# Ranked minibinder variants against a GCN5-related N-acetyltransferase

A helix-borne tryptophan, set among nonpolar and charged side chains, marks the binding site on the target, a GCN5-related N-acetyltransferase from Ktedonobacteraceae. The starting design is a 63-residue minibinder that meets this site with three strands, a helix and loops. All structures and binding outcomes here are computed predictions, not measurements.

Target sequence: MIQHQAQDVIKAEIAPADHADVKALLDLCAQHDGLALAVNVDNLTHEPGNGFLYYRGGQLIGVAFLFGEWTIEVIGAIHPAYRRQGVGRRLLDAIKNYCRKQAKEGLTIIGVGGWEAGKAFIHAAGGTYTLSEYHMELATTDIKRPAVWRDGLTLRQATPTQAAQVSGIAIQAFGDAEEEVAPWVAKAILKPARRFFLVTLDSSKAVGCISTVAEGDGQVDITAFGILPSFQGKGLGRQVLTMTVEMLLAEGSQRIGLDVETENSHALGLYQSCGFQQTRVDHYYQLQL

Starting binder: MRRLVFRKLVVDGRPWVEVLFVDTEFRLIFRFRFPDTPEGQREGRELFARLRRIVRRFLGVII

Co-folded model of the target and the binder:
Amino acid sequence: MIQHQAQDVIKAEIAPADHADVKALLDLCAQHDGLALAVNVDNLTHEPGNGFLYYRGGQLIGVAFLFGEWTIEVIGAIHPAYRRQGVGRRLLDAIKNYCRKQAKEGLTIIGVGGWEAGKAFIHAAGGTYTLSEYHMELATTDIKRPAVWRDGLTLRQATPTQAAQVSGIAIQAFGDAEEEVAPWVAKAILKPARRFFLVTLDSSKAVGCISTVAEGDGQVDITAFGILPSFQGKGLGRQVLTMTVEMLLAEGSQRIGLDVETENSHALGLYQSCGFQQTRVDHYYQLQL
Amino acid sequence: MRRLVFRKLVVDGRPWVEVLFVDTEFRLIFRFRFPDTPEGQREGRELFARLRRIVRRFLGVII
């Protein structure tokens, strides 16, 4: 029997000629995993170090996409039949070498789809978990109101002239230095698909904010949800979210979703109590160079 | 197109670090430069992290 030893080759660039092979690998991974990576291959920049390709015997079996210039984020995919064979480690080693030689500031690995084995792998490589991004979808239209319900709590859609009020509430609720947020809100509030709501109590003052975005094809996402600190811990958050869901259902929304960024999965409890279930998670890991 | 970038550059012979956010849908450009010193790099890193959190809260993942 004549048997050729398959040779592993790593190429440190994704060129236009590689796009078809990369798309095929991503499609195969998506079919196997039931989850597509959110990478538009046709929009990749054409620069050395934009990504890494792993070949075995001429077959593309791994890809890593590098985004950013000085701080780098990485998303990768490995052919299902070749997983747990050191391909991921060899890709990561090549990426770390490249980033060190280019004097990059830092490297973030994104574990798409709840890559649980990645925690041990990344920690062994000297990295640490930082946070997760969860996507949640409303799983039932049978919405149960919390036992404590404030009749004076209402949602009032903000007009464009109220953009500064919306920004001010959001800044206070999230605790960020958010003067960078105000110009964005001023533009976004003009878009018909984006609605910003002030949460008012007893018709007197805003105590929070919540927004909705019509994404098309029956999908509506809830965004920018926050309650002012002095009003937190009083059940208002659950009621506001419930009121928003009831409004969207009454308007005929078919799918209602939201995203949560947190380092603590216990934070999902509020959304779960309102009928949301996690449908996707991406974990973020920081790796020292 | 939506990009958030933290990079090094040289302008008129002086080294800088820059946090750049571009959103073509909303026609927004935020550009912040700091001297390329340990303090300037720290300030830039903190701003980058803050802007990344804000964009994710309103727009989702930047990729």

That tryptophan is W184, while a second, W70, pairs its backbone with the binder's first strand. Residues written this way belong to the target, and "position" always refers to the binder. Each candidate is built on the incumbent, the best design so far, and compared with it.

## 1. Positions 56, 57, 58 and 63

For R to K at positions 56 and 57, F to E at 58 and I to T at 63, the takeaway is that predicted binding deteriorates sharply. No reliable pose emerges. In the starting design, the arginines engage Y284 and D176, the phenylalanine rests against V181, F196 and A224, and the isoleucine meets F67 and I75. A charge in the phenylalanine's nonpolar site is plausibly costly, but no change is isolated.

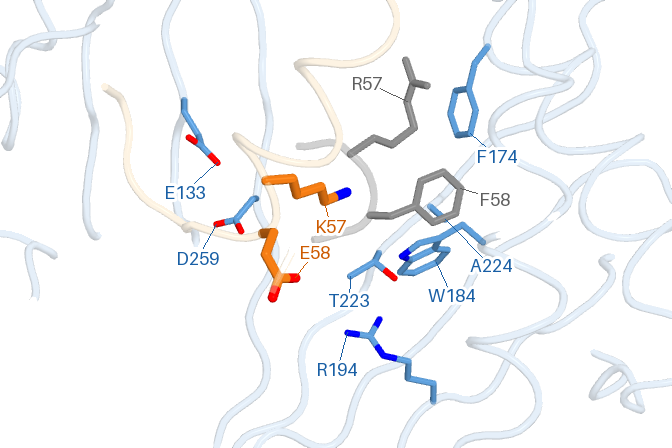
F to E at position 58 and R to K at 57, overlaid on the incumbent's pose, with old side chains gray, new ones orange and target residues, including F174, W184 and A224, blue. Here and below, any dashes link polar atoms that lie close in one sampled model; the text follows the consensus of the predictions, so the two can differ.

## 2. Positions 26 and 45

Changing F to Y at position 26 and R to L at 45 seems to hurt predicted binding. The candidate cannot be placed with confidence. The loop phenylalanine it replaces lies against W184, K187, A188, K191 and R194, and leucine cannot keep the helix arginine's salt bridge to E105. Either change could be responsible.

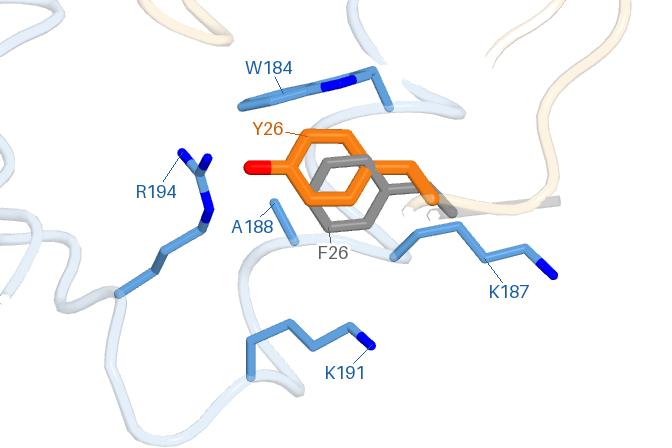
F to Y at position 26, overlaid on the incumbent's pose near K187, A188 and K191.

## 3. Positions 23 and 28

Compared with the incumbent, D to V at position 23 with L to W at 28 produces looser predicted binding. The incumbent's second-strand aspartate grazes W184, and its third-strand leucine contacts W184 and K187. Tryptophan may be too bulky here, but the new pose is too uncertain to tell.

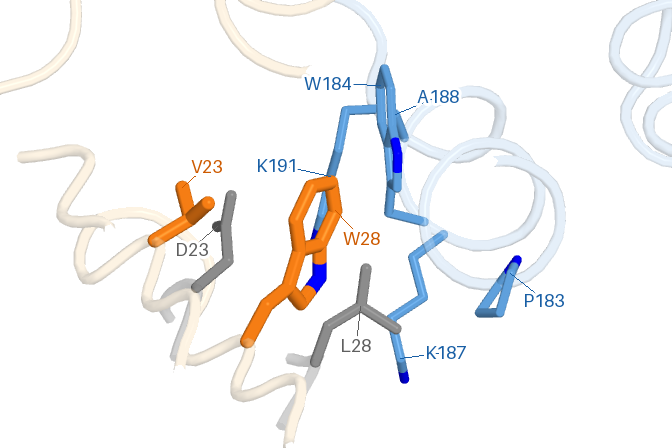
L to W at position 28 and D to V at 23, with P183, W184 and K187.

## 4. Positions 6 and 32

For F to L at position 6 and F to K at 32, predicted binding improves, and both are carried forward. The first-strand leucine keeps the backbone hydrogen bond and packing with W70 but gives up T71. The third-strand lysine gains a glancing contact with E179, while position 30 loses P183. A positive charge may suit this acidic stretch, though the contacts do not clearly explain the gain.

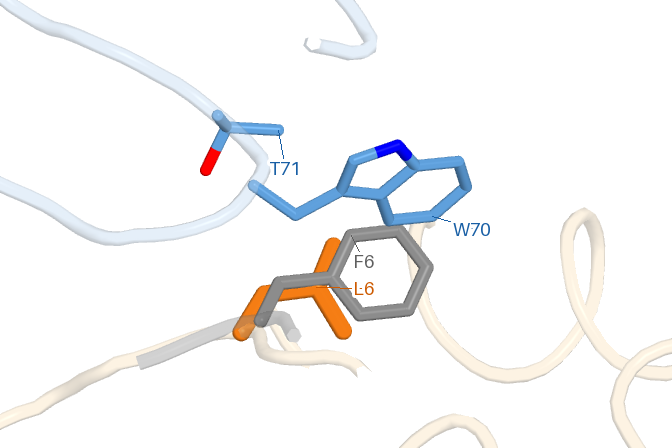
F to L at position 6, beside W70 and T71.

## 5. Positions 8, 28, 50 and 59

Changing K to R at position 8, L to T at 28, R to Y at 50 and L to I at 59 seems to hurt predicted binding severely. No dependable complex results. Tyrosine cannot reproduce the helix arginine's salt bridge to E180, and the other changes alter side chains that lean on W70 or W184, so the cause is unresolved.

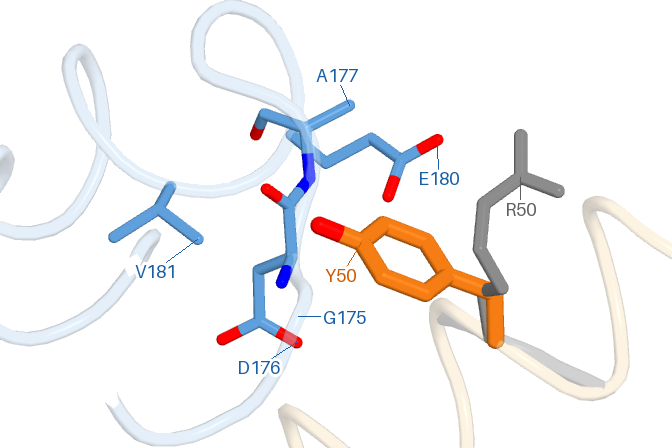
R to Y at position 50, overlaid on the incumbent's pose near D176, E180 and V181.

## 6. Position 63

Relative to the incumbent, I to W at position 63 produces roughly equivalent predicted binding and is not kept. The terminal residue holds on to I75 and trades F67 for I110, apparently exchanging one nonpolar contact for another of similar value.

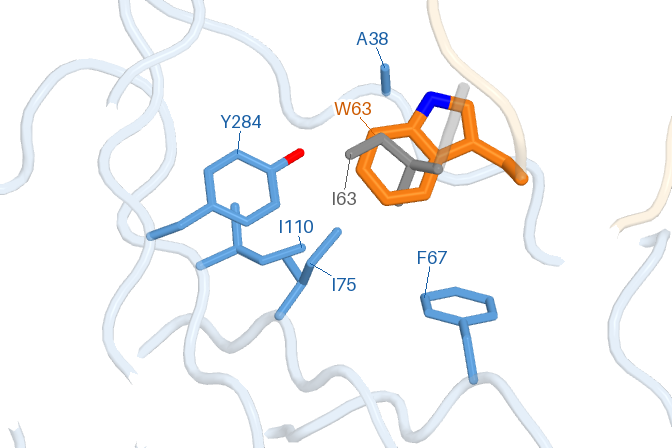
I to W at position 63, with F67, I75 and I110.

## 7. Position 26

The result for F to V at position 26 is that predicted binding improves greatly, making this candidate the incumbent. Valine retains K187, A188 and K191 but no longer reaches R194. The aspartate at position 23 now packs against and hydrogen-bonds to W184, while position 5 loses E69. A smaller loop residue may let the adjoining strand settle against W184.

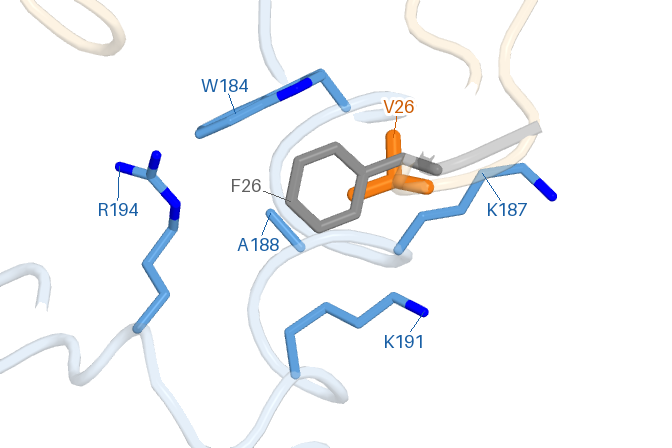
F to V at position 26, with W184, K187, A188, K191 and R194.

## 8. Position 21

Changing F to M at position 21 seems to hurt predicted binding. On the second strand, phenylalanine only brushes W184, whereas methionine packs against it, and the glutamate at position 25 gains a salt bridge to R194. These added contacts do not account for the decline.

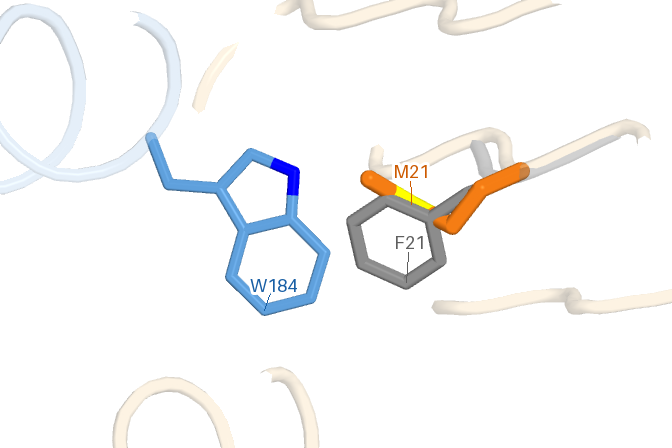
F to M at position 21, beside W184.

## 9. Positions 28 and 58

Against the incumbent, L to I at position 28 with F to W at 58 produces about the same modelled binding, and neither is retained. Isoleucine preserves contact with P183, W184 and K187. On the helix, tryptophan keeps the phenylalanine's nonpolar partners and adds A170 and V185, but the backbone hydrogen bond to R194 disappears. The pocket appears to accept a larger ring without evident benefit.

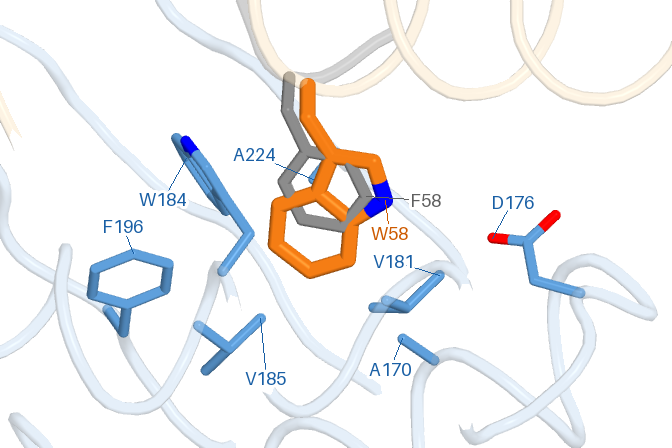
F to W at position 58, among A170, V181, W184, V185, F196 and A224.

## 10. Position 58

For F to D at position 58, predicted binding deteriorates steeply. Aspartate still reaches W184 and A224 but loses V181 and F196. Packing between position 23 and W184 also goes, as does a salt bridge from position 56 to E261. A short, charged side chain probably underfills this hydrophobic pocket and is costly to bury, consistent with the glutamate in candidate 1.

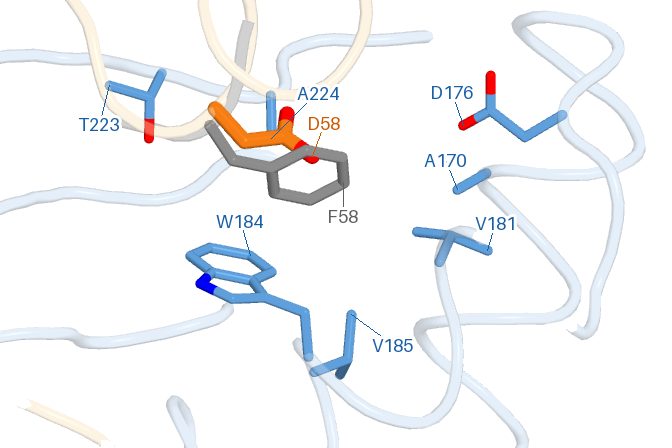
F to D at position 58, with V181, W184 and A224.

## 11. Positions 53 and 56

Changing R to N at position 53 and R to V at 56 seems to hurt computed binding badly. Asparagine turns a marginal contact with E261 into a hydrogen bond. Valine merely rests against E261, forfeiting the arginine's salt bridges to E133 and E261 and its hydrogen bond to Y284. Further along the helix, positions 57 and 58 lose A224 and F196 respectively, suggesting that the disturbance spreads.

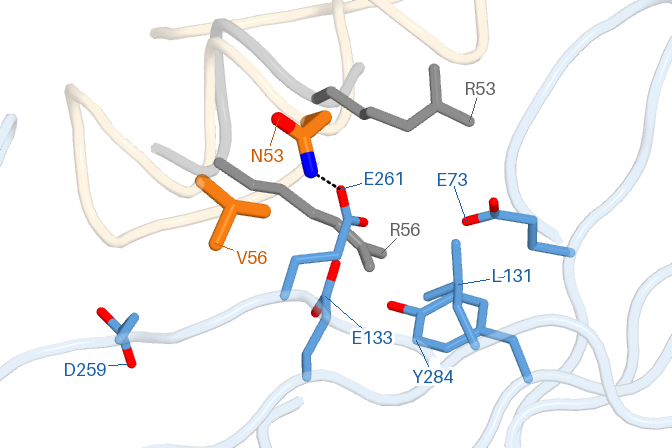
R to V at position 56 and R to N at 53, with E133, E261 and Y284.

## 12. Positions 30, 41, 47 and 52

Compared with the incumbent, F to Y at position 30, Q to V at 41, L to I at 47 and R to V at 52 produce far looser predicted binding. The first three maintain their contacts with E180 or W70, but position 52 loses its salt bridge to E73. That loss is a plausible cause, although hydrogen bonds from positions 56 and 58 also vanish, along with packing between position 17 and W70.

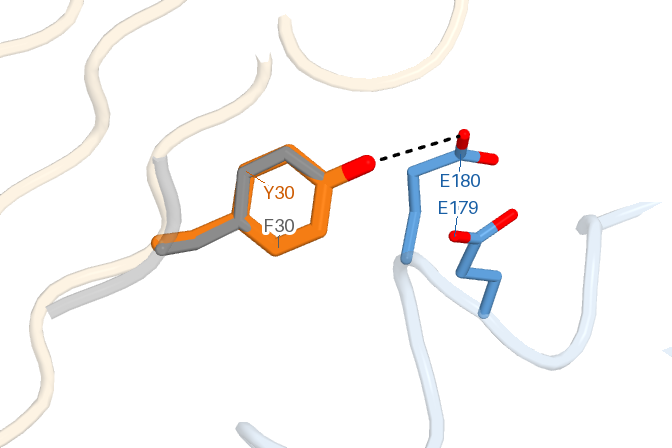
F to Y at position 30, near E179 and E180.

## 13. Positions 26, 28, 48 and 52

For V to Y at position 26, L to I at 28, F to H at 48 and R to M at 52, predicted binding deteriorates drastically. The pose is unresolved. Tyrosine returns bulk to the loop, histidine replaces a ring that skims T71, and methionine cannot form the E73 salt bridge. Earlier candidates cast suspicion on positions 26 and 52, without settling the matter.

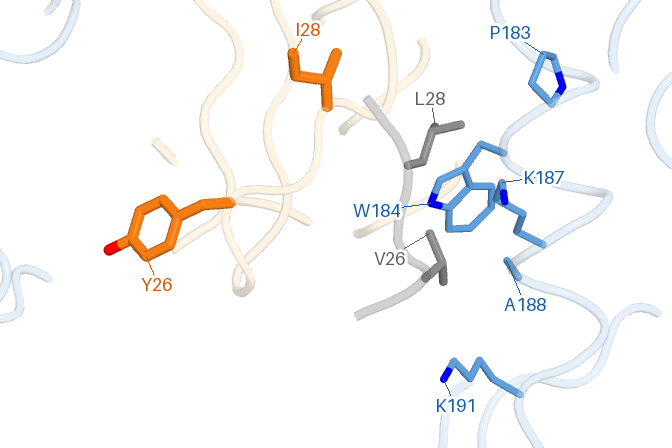
V to Y at position 26 and L to I at 28, overlaid on the incumbent's pose near W184, K187 and K191.

## 14. Position 28

Changing L to F at position 28 seems to help predicted binding and is carried forward. The ring stays against P183 and W184 but leaves K187, while positions 23 and 57 lose packing with W184 and A224 respectively. A flat ring may fit the proline and tryptophan surfaces better, although the contacts alone do not explain the improvement.

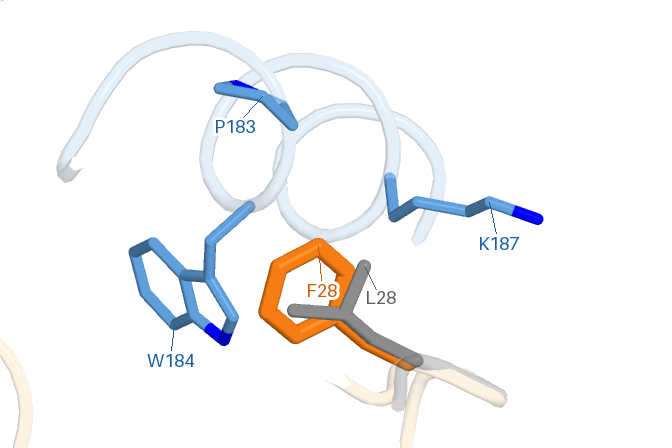
L to F at position 28, with P183, W184 and K187.

## 15. Positions 2 and 51

Relative to the incumbent, R to K at position 2 with L to M at 51 produces essentially equivalent predicted binding, so the incumbent stands. Lysine still puts a positive charge near R194, and methionine lies against E180 as leucine does.

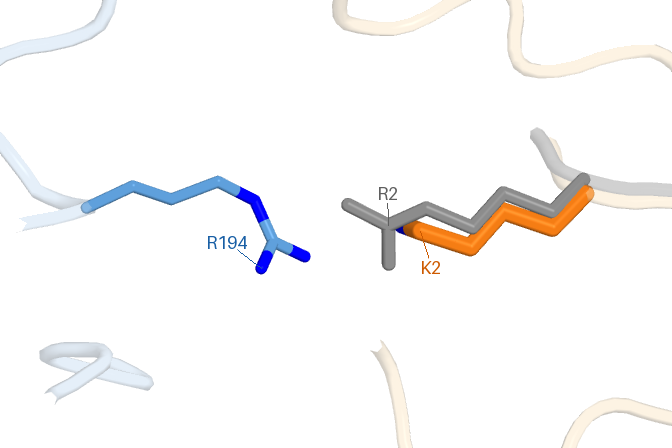
R to K at position 2, near R194.

## 16. Positions 27, 51, 56 and 63

For R to D at position 27, L to M at 51, R to F at 56 and I to R at 63, predicted binding improves, and all four are kept. Position 27 goes from grazing K187 to forming a backbone hydrogen bond with it, and position 51 stays on E180. Phenylalanine exchanges the arginine's polar links to E133 and Y284 for packing across E133, D259, V260 and E261.

The terminal arginine keeps F67, adds a salt bridge to D282, and hydrogen-bonds to Y284 and the A38 backbone. Position 30 regains E180, and the arginine at 52 picks up E133 and Y284, perhaps compensating for position 56. No single change can be credited.

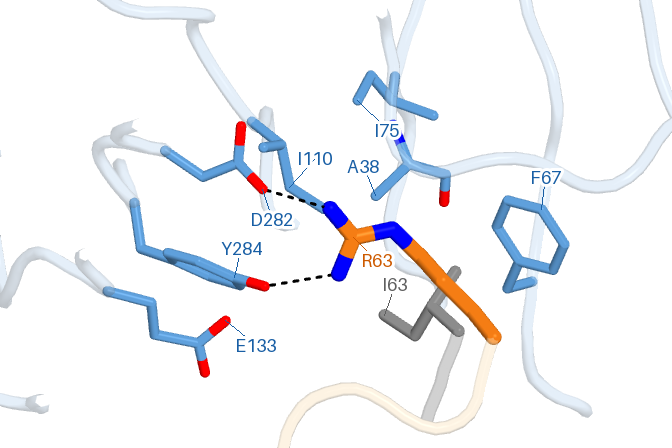
I to R at position 63, with A38, F67, D282 and Y284.

## What the target wants from a binder

Candidate 16 is the best design overall, with a confidently modelled interface and far better predicted binding than the start. It carries L at position 6, V at 26, D at 27, F at 28, K at 32, M at 51, F at 56 and R at 63.

Final binder: MRRLVLRKLVVDGRPWVEVLFVDTEVDFIFRKRFPDTPEGQREGRELFARMRRIVFRFLGVIR

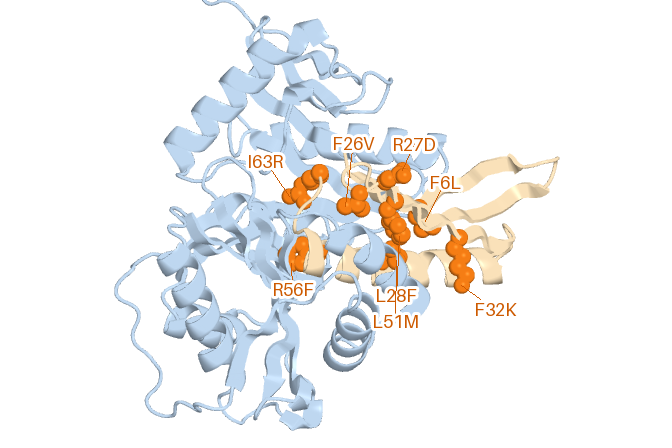
The final complex, with the target pale blue, the binder pale orange and side chains that differ from the start shown as orange spheres.

The predictions favor an aromatic residue at position 58, in the pocket lined by V181, W184, F196 and A224. Along the W184 helix, they prefer a small valine at position 26 and phenylalanine at 21 and 28. At position 6, leucine suffices to maintain backbone pairing with W70. Arginines at 45, 50, 52, 57 and 63 meet the target's acidic residues in the best model, though none is tested in isolation. Position 56 accommodates arginine, or phenylalanine alongside the other changes of candidate 16.

The predictions argue most clearly against an acidic residue at position 58. With less certainty, because the changes come in groups, they also disfavor tyrosine at 26, tryptophan at 28, valine at 56 and removal of the arginine at 52.